# Substitutions in an antibody against ubiquinol-cytochrome c reductase

The target was a bacterial protein annotated as ubiquinol-cytochrome c reductase, possibly a single domain of it.

Target sequence: MARFLVKTEPDSYFWDDLVRDGGTEWDGVRNHAAAGHLRAMAVGDPVLVYHSGAAKAVVGIARVARAARPDGDGGWVSVALEPVAPLPRQVTLAAMKADPACADMAMIRQSRLSVSPVRDTEWAAVERLAG

Starting antibody Fv: VH: EVQLVQSGAEVKKPGASVKVSCKASGYTFTNYTIHWVRQAPGQGLEWIGGIFIRRGITIYRRKFQGRVTMTADTSTSTVYMELSSLRSEDTAVYYCARKQNLVLDYWGQGTLVTVSS VL: DVQVTQSPSSLSASVGDRVTITCRSSQSLSLLPGLNFLSWYLHKPGKAPQLLIYEGSNRASGVPDRFSGSGSGTDFTLTISSLQPEDFATYYCMQHLSTELTFGQGTKVEIK

The two are predicted to dock like this:
């Protein structure tokens, strides 16, 4: 079971929208590295949902409901995500940067990457920080 | 009050298709997913697939892939499940159910589909 | 595929008895403490299935407190503390570790 993180901005699509919808197509990704990570997703893989902008925090856990399919022309892909649960406590970017287990996370190292992998040790640290 | 009301019983011959409807009321239709579960005579419950209504996203159990189509009509708050190339083993009661928080919290009354030669 | 197996397949009991049904999974159904991808359903002939327990141990709205769920990881239990005449039914566990939902085979509870 591989683990991932997706970033979204408030006012675009955030956790409450995902919960309201029961699931969504995570489409419109037009970065080659992010698209590669979407292709690597398998059904059931857990996905951290990170709110960028003012919030700057991981707020919930989603999972892959359907693996990658074509998203328009040009070889881009999308996946289906469904909500699993909110985190007991949001995990801020500041908290993750301060934690040695999270400091090398792809989402921190590559701040413009909207879809990134999460290592098992990084996942465990996020879980610990969430309480 | 949340209600899911299904269409009536169907009798079909092998090789035909059946389309079962599920009309939802008492909640915001597009805010939930609808799933289909069947029970053949003497058997347990078997999940068929589901539809995320707002986005029209369908997820099917692999065994039904290629034979099942789920659609939604938001103007009538109705979900449809169509199962094609029917076989005698498709004889079952078919249920629609609303999924909230990953569980099936409200269920329709069931639709008996009988496939006989 | 995640497999779930119920035990027993059927049982007979008297009104007032304590009834225990188990569900075992081929994989852990726990993601975080308290987050269990296992639910329990009641199904009476001629009626729609009814959700009883979600997330392994939480009672659904309107479900009497004689029903309780426990367990984590691969082993889960549904308990009816004092069986009532209306509890004659078939009980199913369901795993939802992924979008492919899988039910146990069912446990038929018959009143003696």

The site lay mostly on strands, combining an acidic stretch from Asp21 to Asp27, the charged residues Arg63 and Glu82, and nonpolar surface at Ile61, Ala65 and Val84. Target residues carry no prefix, while H: and L: mark the antibody's heavy and light chains, each numbered sequentially. All structures and outcomes were computed, not measured, with each predicted complex scored at its interface.

## Leucine in place of H:Phe52, isoleucine in place of H:Leu102, valine in place of L:Leu97

H:Phe52 rested against Gly23, Ala65 and Glu82, H:Leu102 touched Arg63 and Val84, and the L:Leu97 backbone hydrogen-bonded to Arg63. This design was far inferior to the start by the score. It could not be placed reliably on the target, so no contacts explained the loss.

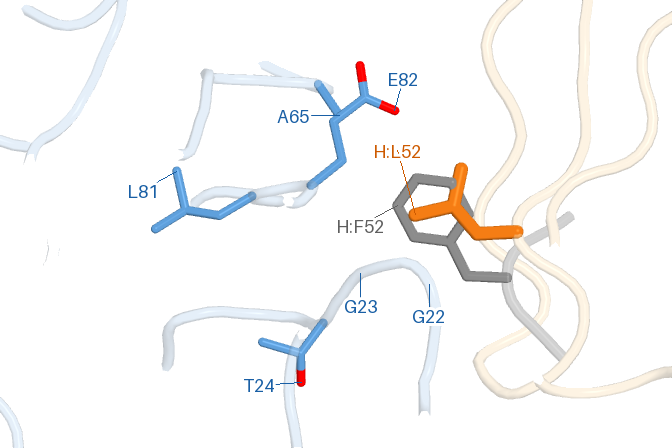
Leucine (orange) in place of H:Phe52 (gray), with target residues including Gly23, Ala65 and Glu82 in blue. The close-ups each come from a single predicted structure, whose polar contacts are dashed; the text counts only contacts that most of the models share.

## Phenylalanine in place of L:Leu32, histidine in place of L:Glu100

L:Leu32 lay against Ile61 and Glu127, while L:Glu100 had no lasting contact. The pair proved superior by the score and was carried forward. Phenylalanine additionally reached Leu87 and Trp123, and histidine met Val43. Broader packing or removal of a negative charge near an acidic target may have helped.

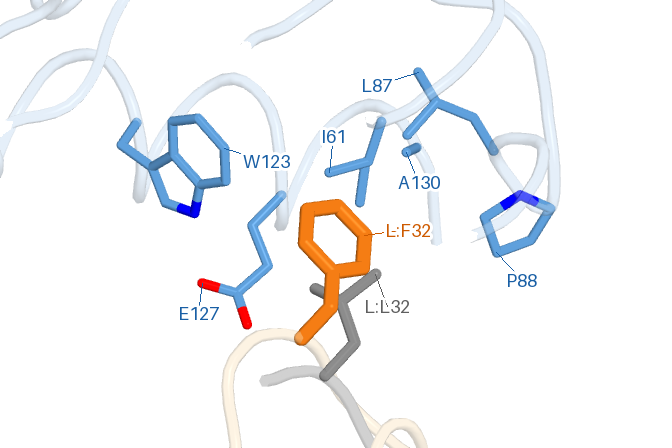
Phenylalanine in place of L:Leu32, beside Ile61, Leu87, Trp123 and Glu127.

## Phenylalanine in place of L:His100

L:His100 touched Val43. Its replacement left the score about level, and histidine stayed. Phenylalanine made the same contact, suggesting that either ring could cover Val43 and that histidine's polar atoms were dispensable.

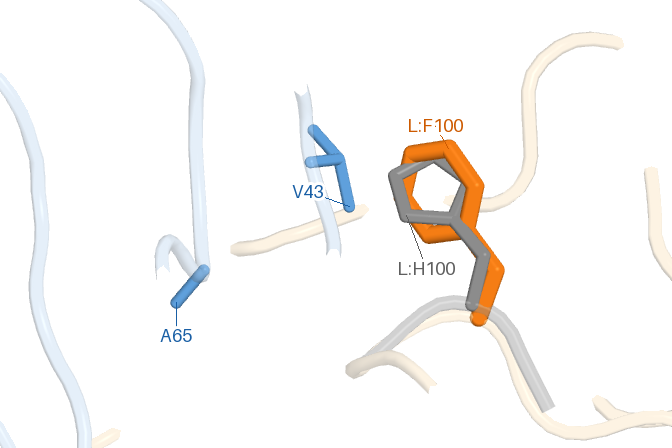
Phenylalanine in place of L:His100, near Val43 and Ala65.

## Histidine in place of both H:Arg55 and L:Leu31

H:Arg55 formed a salt bridge with Asp21 and touched Thr24, close to the similarly charged Arg20. L:Leu31 sat against Pro46, Ile61 and Trp123. By the score, the design was inferior to the best design so far. H:His55 exchanged the salt bridge for a hydrogen bond, and L:His31 only grazed Met1 and Glu127. Lost charge pairing, lost nonpolar packing or both could have been responsible.

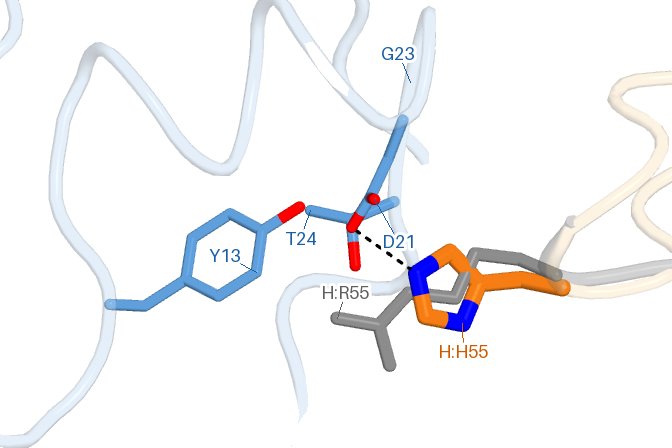
Histidine in place of H:Arg55, near Asp21 and Thr24.

## Phenylalanine in place of both H:Leu102 and L:Ser98, tyrosine in place of L:Phe37

H:Leu102 contacted Arg63 and shared Val84 with L:Phe37, while L:Ser98 met Val43. The result was far inferior by the score, and its binding geometry was uncertain. All three side chains had grown, so crowding was a possible cause.

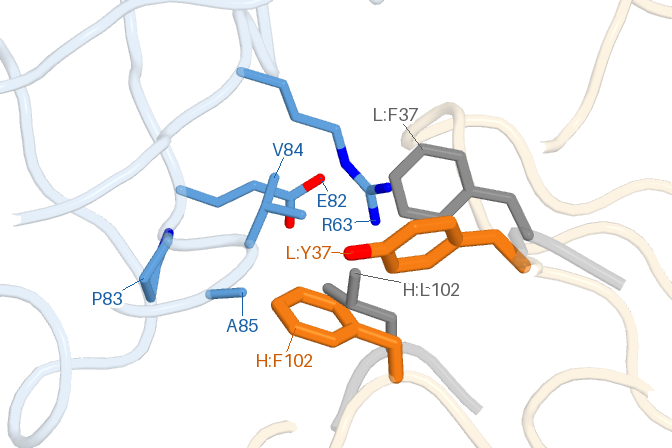
Phenylalanine in place of H:Leu102 and tyrosine in place of L:Phe37, around Arg63 and Val84.

## Proline in place of L:Thr99

In the third light-chain loop, L:Thr99 touched Ala65 and hydrogen-bonded to Glu82. Proline was superior by the score and was kept. Its ring fitted against Val43, Gly44, Arg63 and Ala65, although the hydrogen bond disappeared and L:Ser98 left Val43. Compact packing, perhaps with a stiffer loop, apparently outweighed those losses.

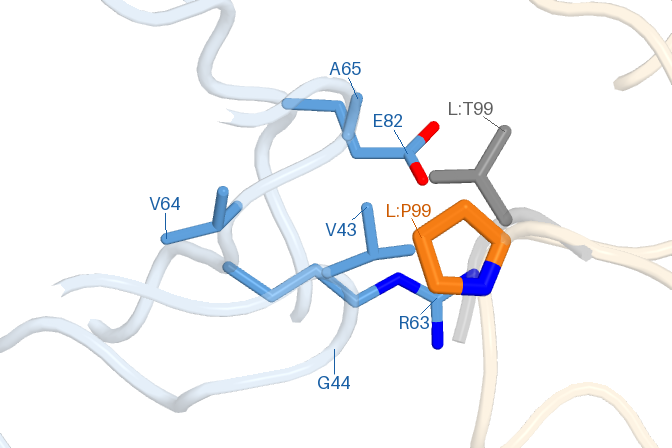
Proline in place of L:Thr99, among Val43, Gly44, Arg63, Ala65 and Glu82.

## Aspartate in place of H:Phe52, methionine in place of H:Ile59

H:Phe52 covered Gly23, Ala65 and Glu82, with H:Ile59 also on Ala65. This design scored as far inferior. Aspartate held no stable contact, methionine merely brushed Val43 and Ala65, and contacts shifted elsewhere, with L:Pro99 leaving Ala65. Exchanging an aromatic ring for a negative charge near Glu82 was plausibly costly, though it was not tested alone.

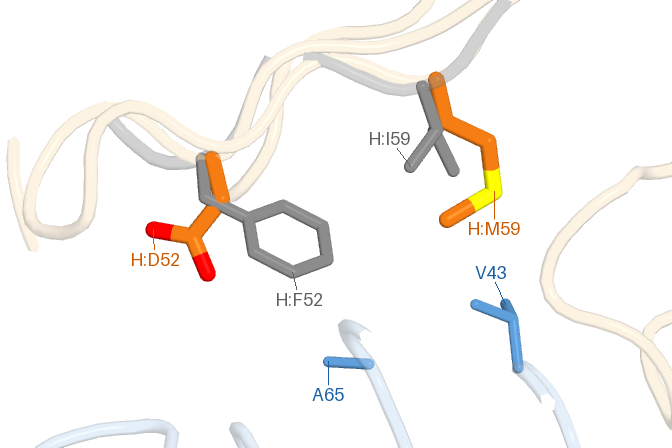
Aspartate in place of H:Phe52 and methionine in place of H:Ile59, with Val43 and Ala65, the earlier antibody overlaid on the new pose.

## Proline in place of H:Thr33, leucine in place of L:Phe32

H:Thr33 lay on Gly22, and L:Phe32 on Ile61, Leu87 and Glu127. Superior by the score, this became the best design so far. Proline retained Gly22, the restored leucine gave up Leu87, and H:Arg55 gained a hydrogen bond to the Glu25 backbone. Proline may have settled the heavy-chain loops, but its effect could not be separated from that of the reversion.

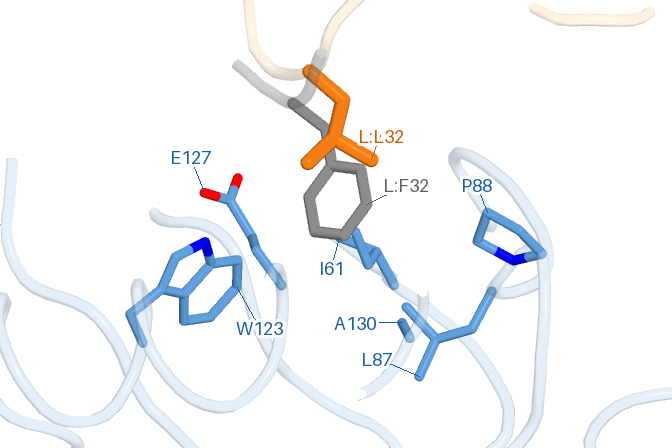
Leucine in place of L:Phe32, beside Ile61, Leu87 and Glu127.

## Tyrosine in place of H:Arg55, asparagine in place of H:Lys99

H:Arg55 now hydrogen-bonded to Thr24 and the Glu25 backbone and formed a salt bridge with Asp27. H:Lys99, near Arg63, paired with Glu82. The score marked this design as far inferior. Tyrosine hydrogen-bonded to Asp21 and touched Thr24, but asparagine found no steady partner. Losing both salt bridges probably outweighed any relief of repulsion from Arg63.

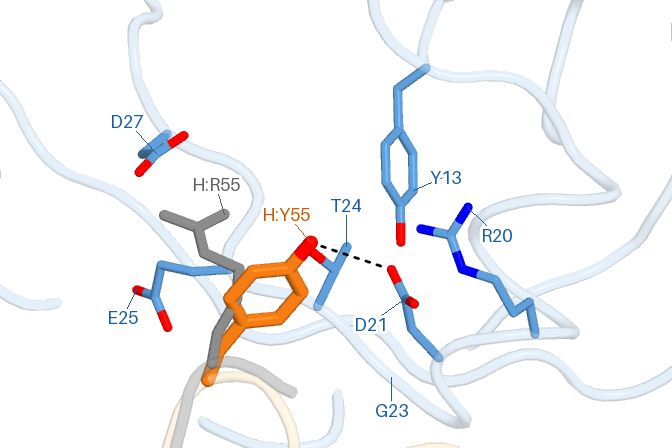
Tyrosine in place of H:Arg55, near Asp21, Thr24, Glu25 and Asp27.

## Valine in place of H:Thr58, tryptophan in place of L:Pro99

H:Thr58 only skimmed Arg66, whereas L:Pro99 nestled among Val43, Gly44, Arg63 and Ala65. The pair was far inferior by the score. Valine made no lasting contact, tryptophan met Ala65 and Glu82, and H:Phe52, H:Arg54 and H:Arg55 all lost interactions. The bulky indole may have been unable to occupy proline's niche, displacing the neighboring heavy chain.

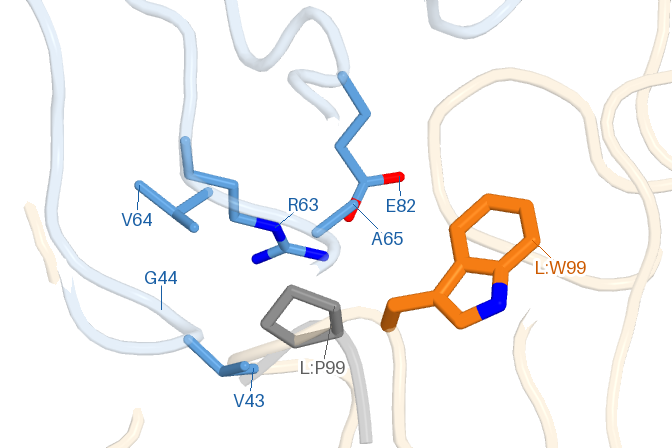
Tryptophan in place of L:Pro99, with Val43, Arg63, Ala65 and Glu82.

## Valine in place of H:Leu102

H:Leu102, in the third heavy-chain loop, leaned on Arg63 and Val84. Valine was inferior by the score. It made only glancing contact with Arg63, Pro83 and Val84, probably because its shorter side chain lacked the reach.

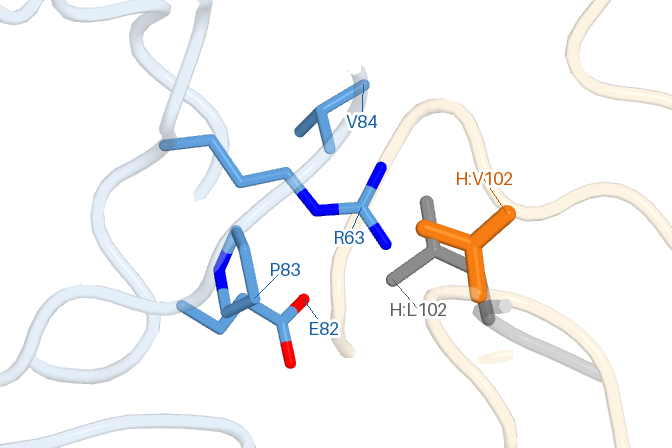
Valine in place of H:Leu102, near Arg63, Pro83 and Val84.

## Phenylalanine in place of L:Leu32, leucine in place of L:Phe37

L:Leu32 touched Ile61 and Glu127, and L:Phe37 covered Val84. The design was comparable by the score and was not retained. L:Phe32 added Leu87, Pro88 and Ala130, but L:Leu37 scarcely reached Arg63 and Val84, and H:Arg55 lost its bond to Glu25. Gains and losses may have canceled.

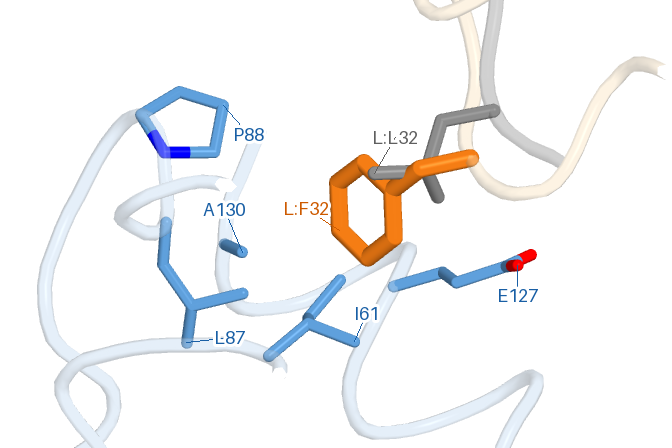
Phenylalanine in place of L:Leu32, with Ile61, Leu87, Pro88, Glu127 and Ala130.

## Glycine in place of H:Arg54, phenylalanine in place of H:Ile59, valine in place of H:Leu102

H:Arg54 lay against Arg20 and formed a salt bridge with Asp21. H:Ile59 touched Ala65 and Arg66, and H:Leu102 met Arg63 and Val84. By the score, the combination was inferior. Glycine lost the arginine's contacts, phenylalanine kept the isoleucine's, and valine hardly reached Arg63. Valine alone had already been inferior, so the effects of the other substitutions remained unclear.

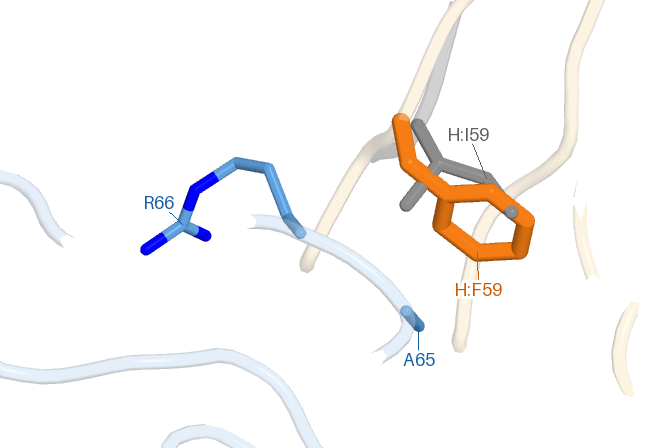
Phenylalanine in place of H:Ile59, beside Ala65 and Arg66.

## Phenylalanine in place of L:Leu31, methionine in place of L:Phe37, serine in place of L:His96

L:Leu31 by now only grazed Glu127, L:Phe37 touched Val84, and the L:His96 backbone hydrogen-bonded to Arg63. This design was superior by the score, and all three substitutions were kept. L:Phe31 spanned Ile61 and Val84, and serine preserved the backbone bond. Methionine just brushed Arg63 and Val84, and H:Leu102 lost its packing against both. The new ring may have compensated by covering the nonpolar patch, although no substitution was isolated.

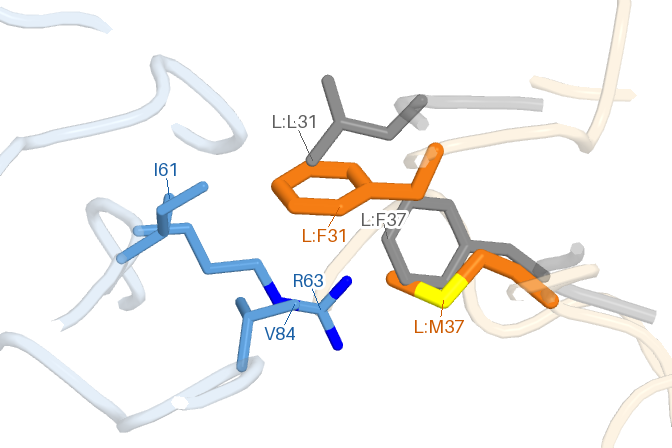
Phenylalanine in place of L:Leu31 and methionine in place of L:Phe37, around Ile61, Arg63 and Val84.

## Glutamine in place of H:Thr30, asparagine in place of H:Phe52, arginine in place of H:Ile57

H:Thr30 lightly touched Arg20 and Asp21, H:Phe52 covered Gly23, Ala65 and Glu82, and H:Ile57 rested on Glu25. The design was far inferior by the score to the best design so far. No dependable pose emerged, leaving loss of the aromatic ring as only a possible explanation.

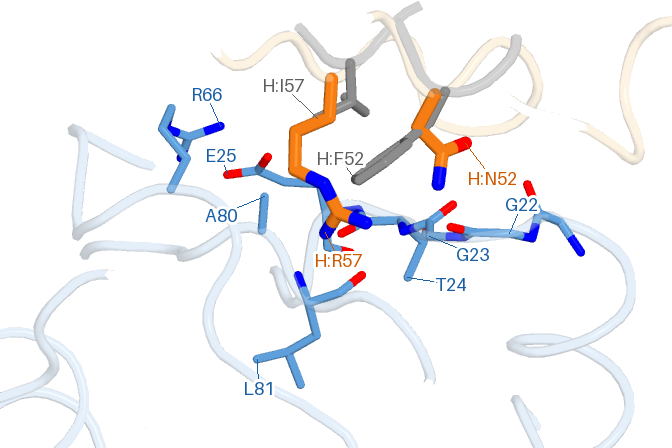
Asparagine in place of H:Phe52 and arginine in place of H:Ile57, overlaid on the earlier pose near Gly23, Glu25 and Arg66.

## What the predictions favored

The best design overall carried H:Pro33, L:Phe31, L:Met37, L:Ser96, L:Pro99 and L:His100. It was far superior to the start by the score, and its interface was predicted with confidence.

Final antibody Fv: VH: EVQLVQSGAEVKKPGASVKVSCKASGYTFTNYPIHWVRQAPGQGLEWIGGIFIRRGITIYRRKFQGRVTMTADTSTSTVYMELSSLRSEDTAVYYCARKQNLVLDYWGQGTLVTVSS VL: DVQVTQSPSSLSASVGDRVTITCRSSQSLSFLPGLNMLSWYLHKPGKAPQLLIYEGSNRASGVPDRFSGSGSGTDFTLTISSLQPEDFATYYCMQSLSPHLTFGQGTKVEIK

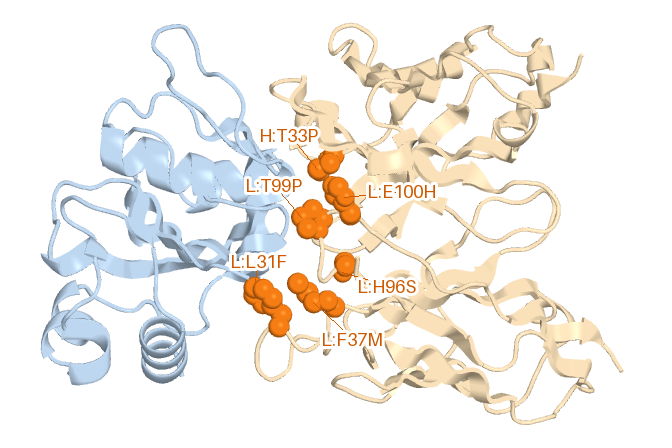
The final complex, with the target pale blue, the antibody pale orange and side chains that differ from the start as orange spheres.

On the heavy chain, the predictions favored an aromatic ring at H:52 over Gly23, Ala65 and Glu82, with a compact residue at H:33 against Gly22. Around them, positive side chains at H:54, H:55 and H:99 faced Asp21, Asp27 and Glu82, respectively.

On the light chain, they favored nonpolar side chains at L:31 and L:32 over the Ile61 and Val84 patch, backbone hydrogen bonds from L:96 and L:97 to Arg63, and either histidine or phenylalanine at L:100 against Val43. Proline at L:99 had the clearest support, being the only gain from a single substitution.

The predictions argued against shortening H:Leu102 while it still touched the target. Less directly, because the substitutions came in groups, they also disfavored replacing H:Phe52, removing the positive charges that met the acidic surface, and forcing bulky rings into L:98 or L:99.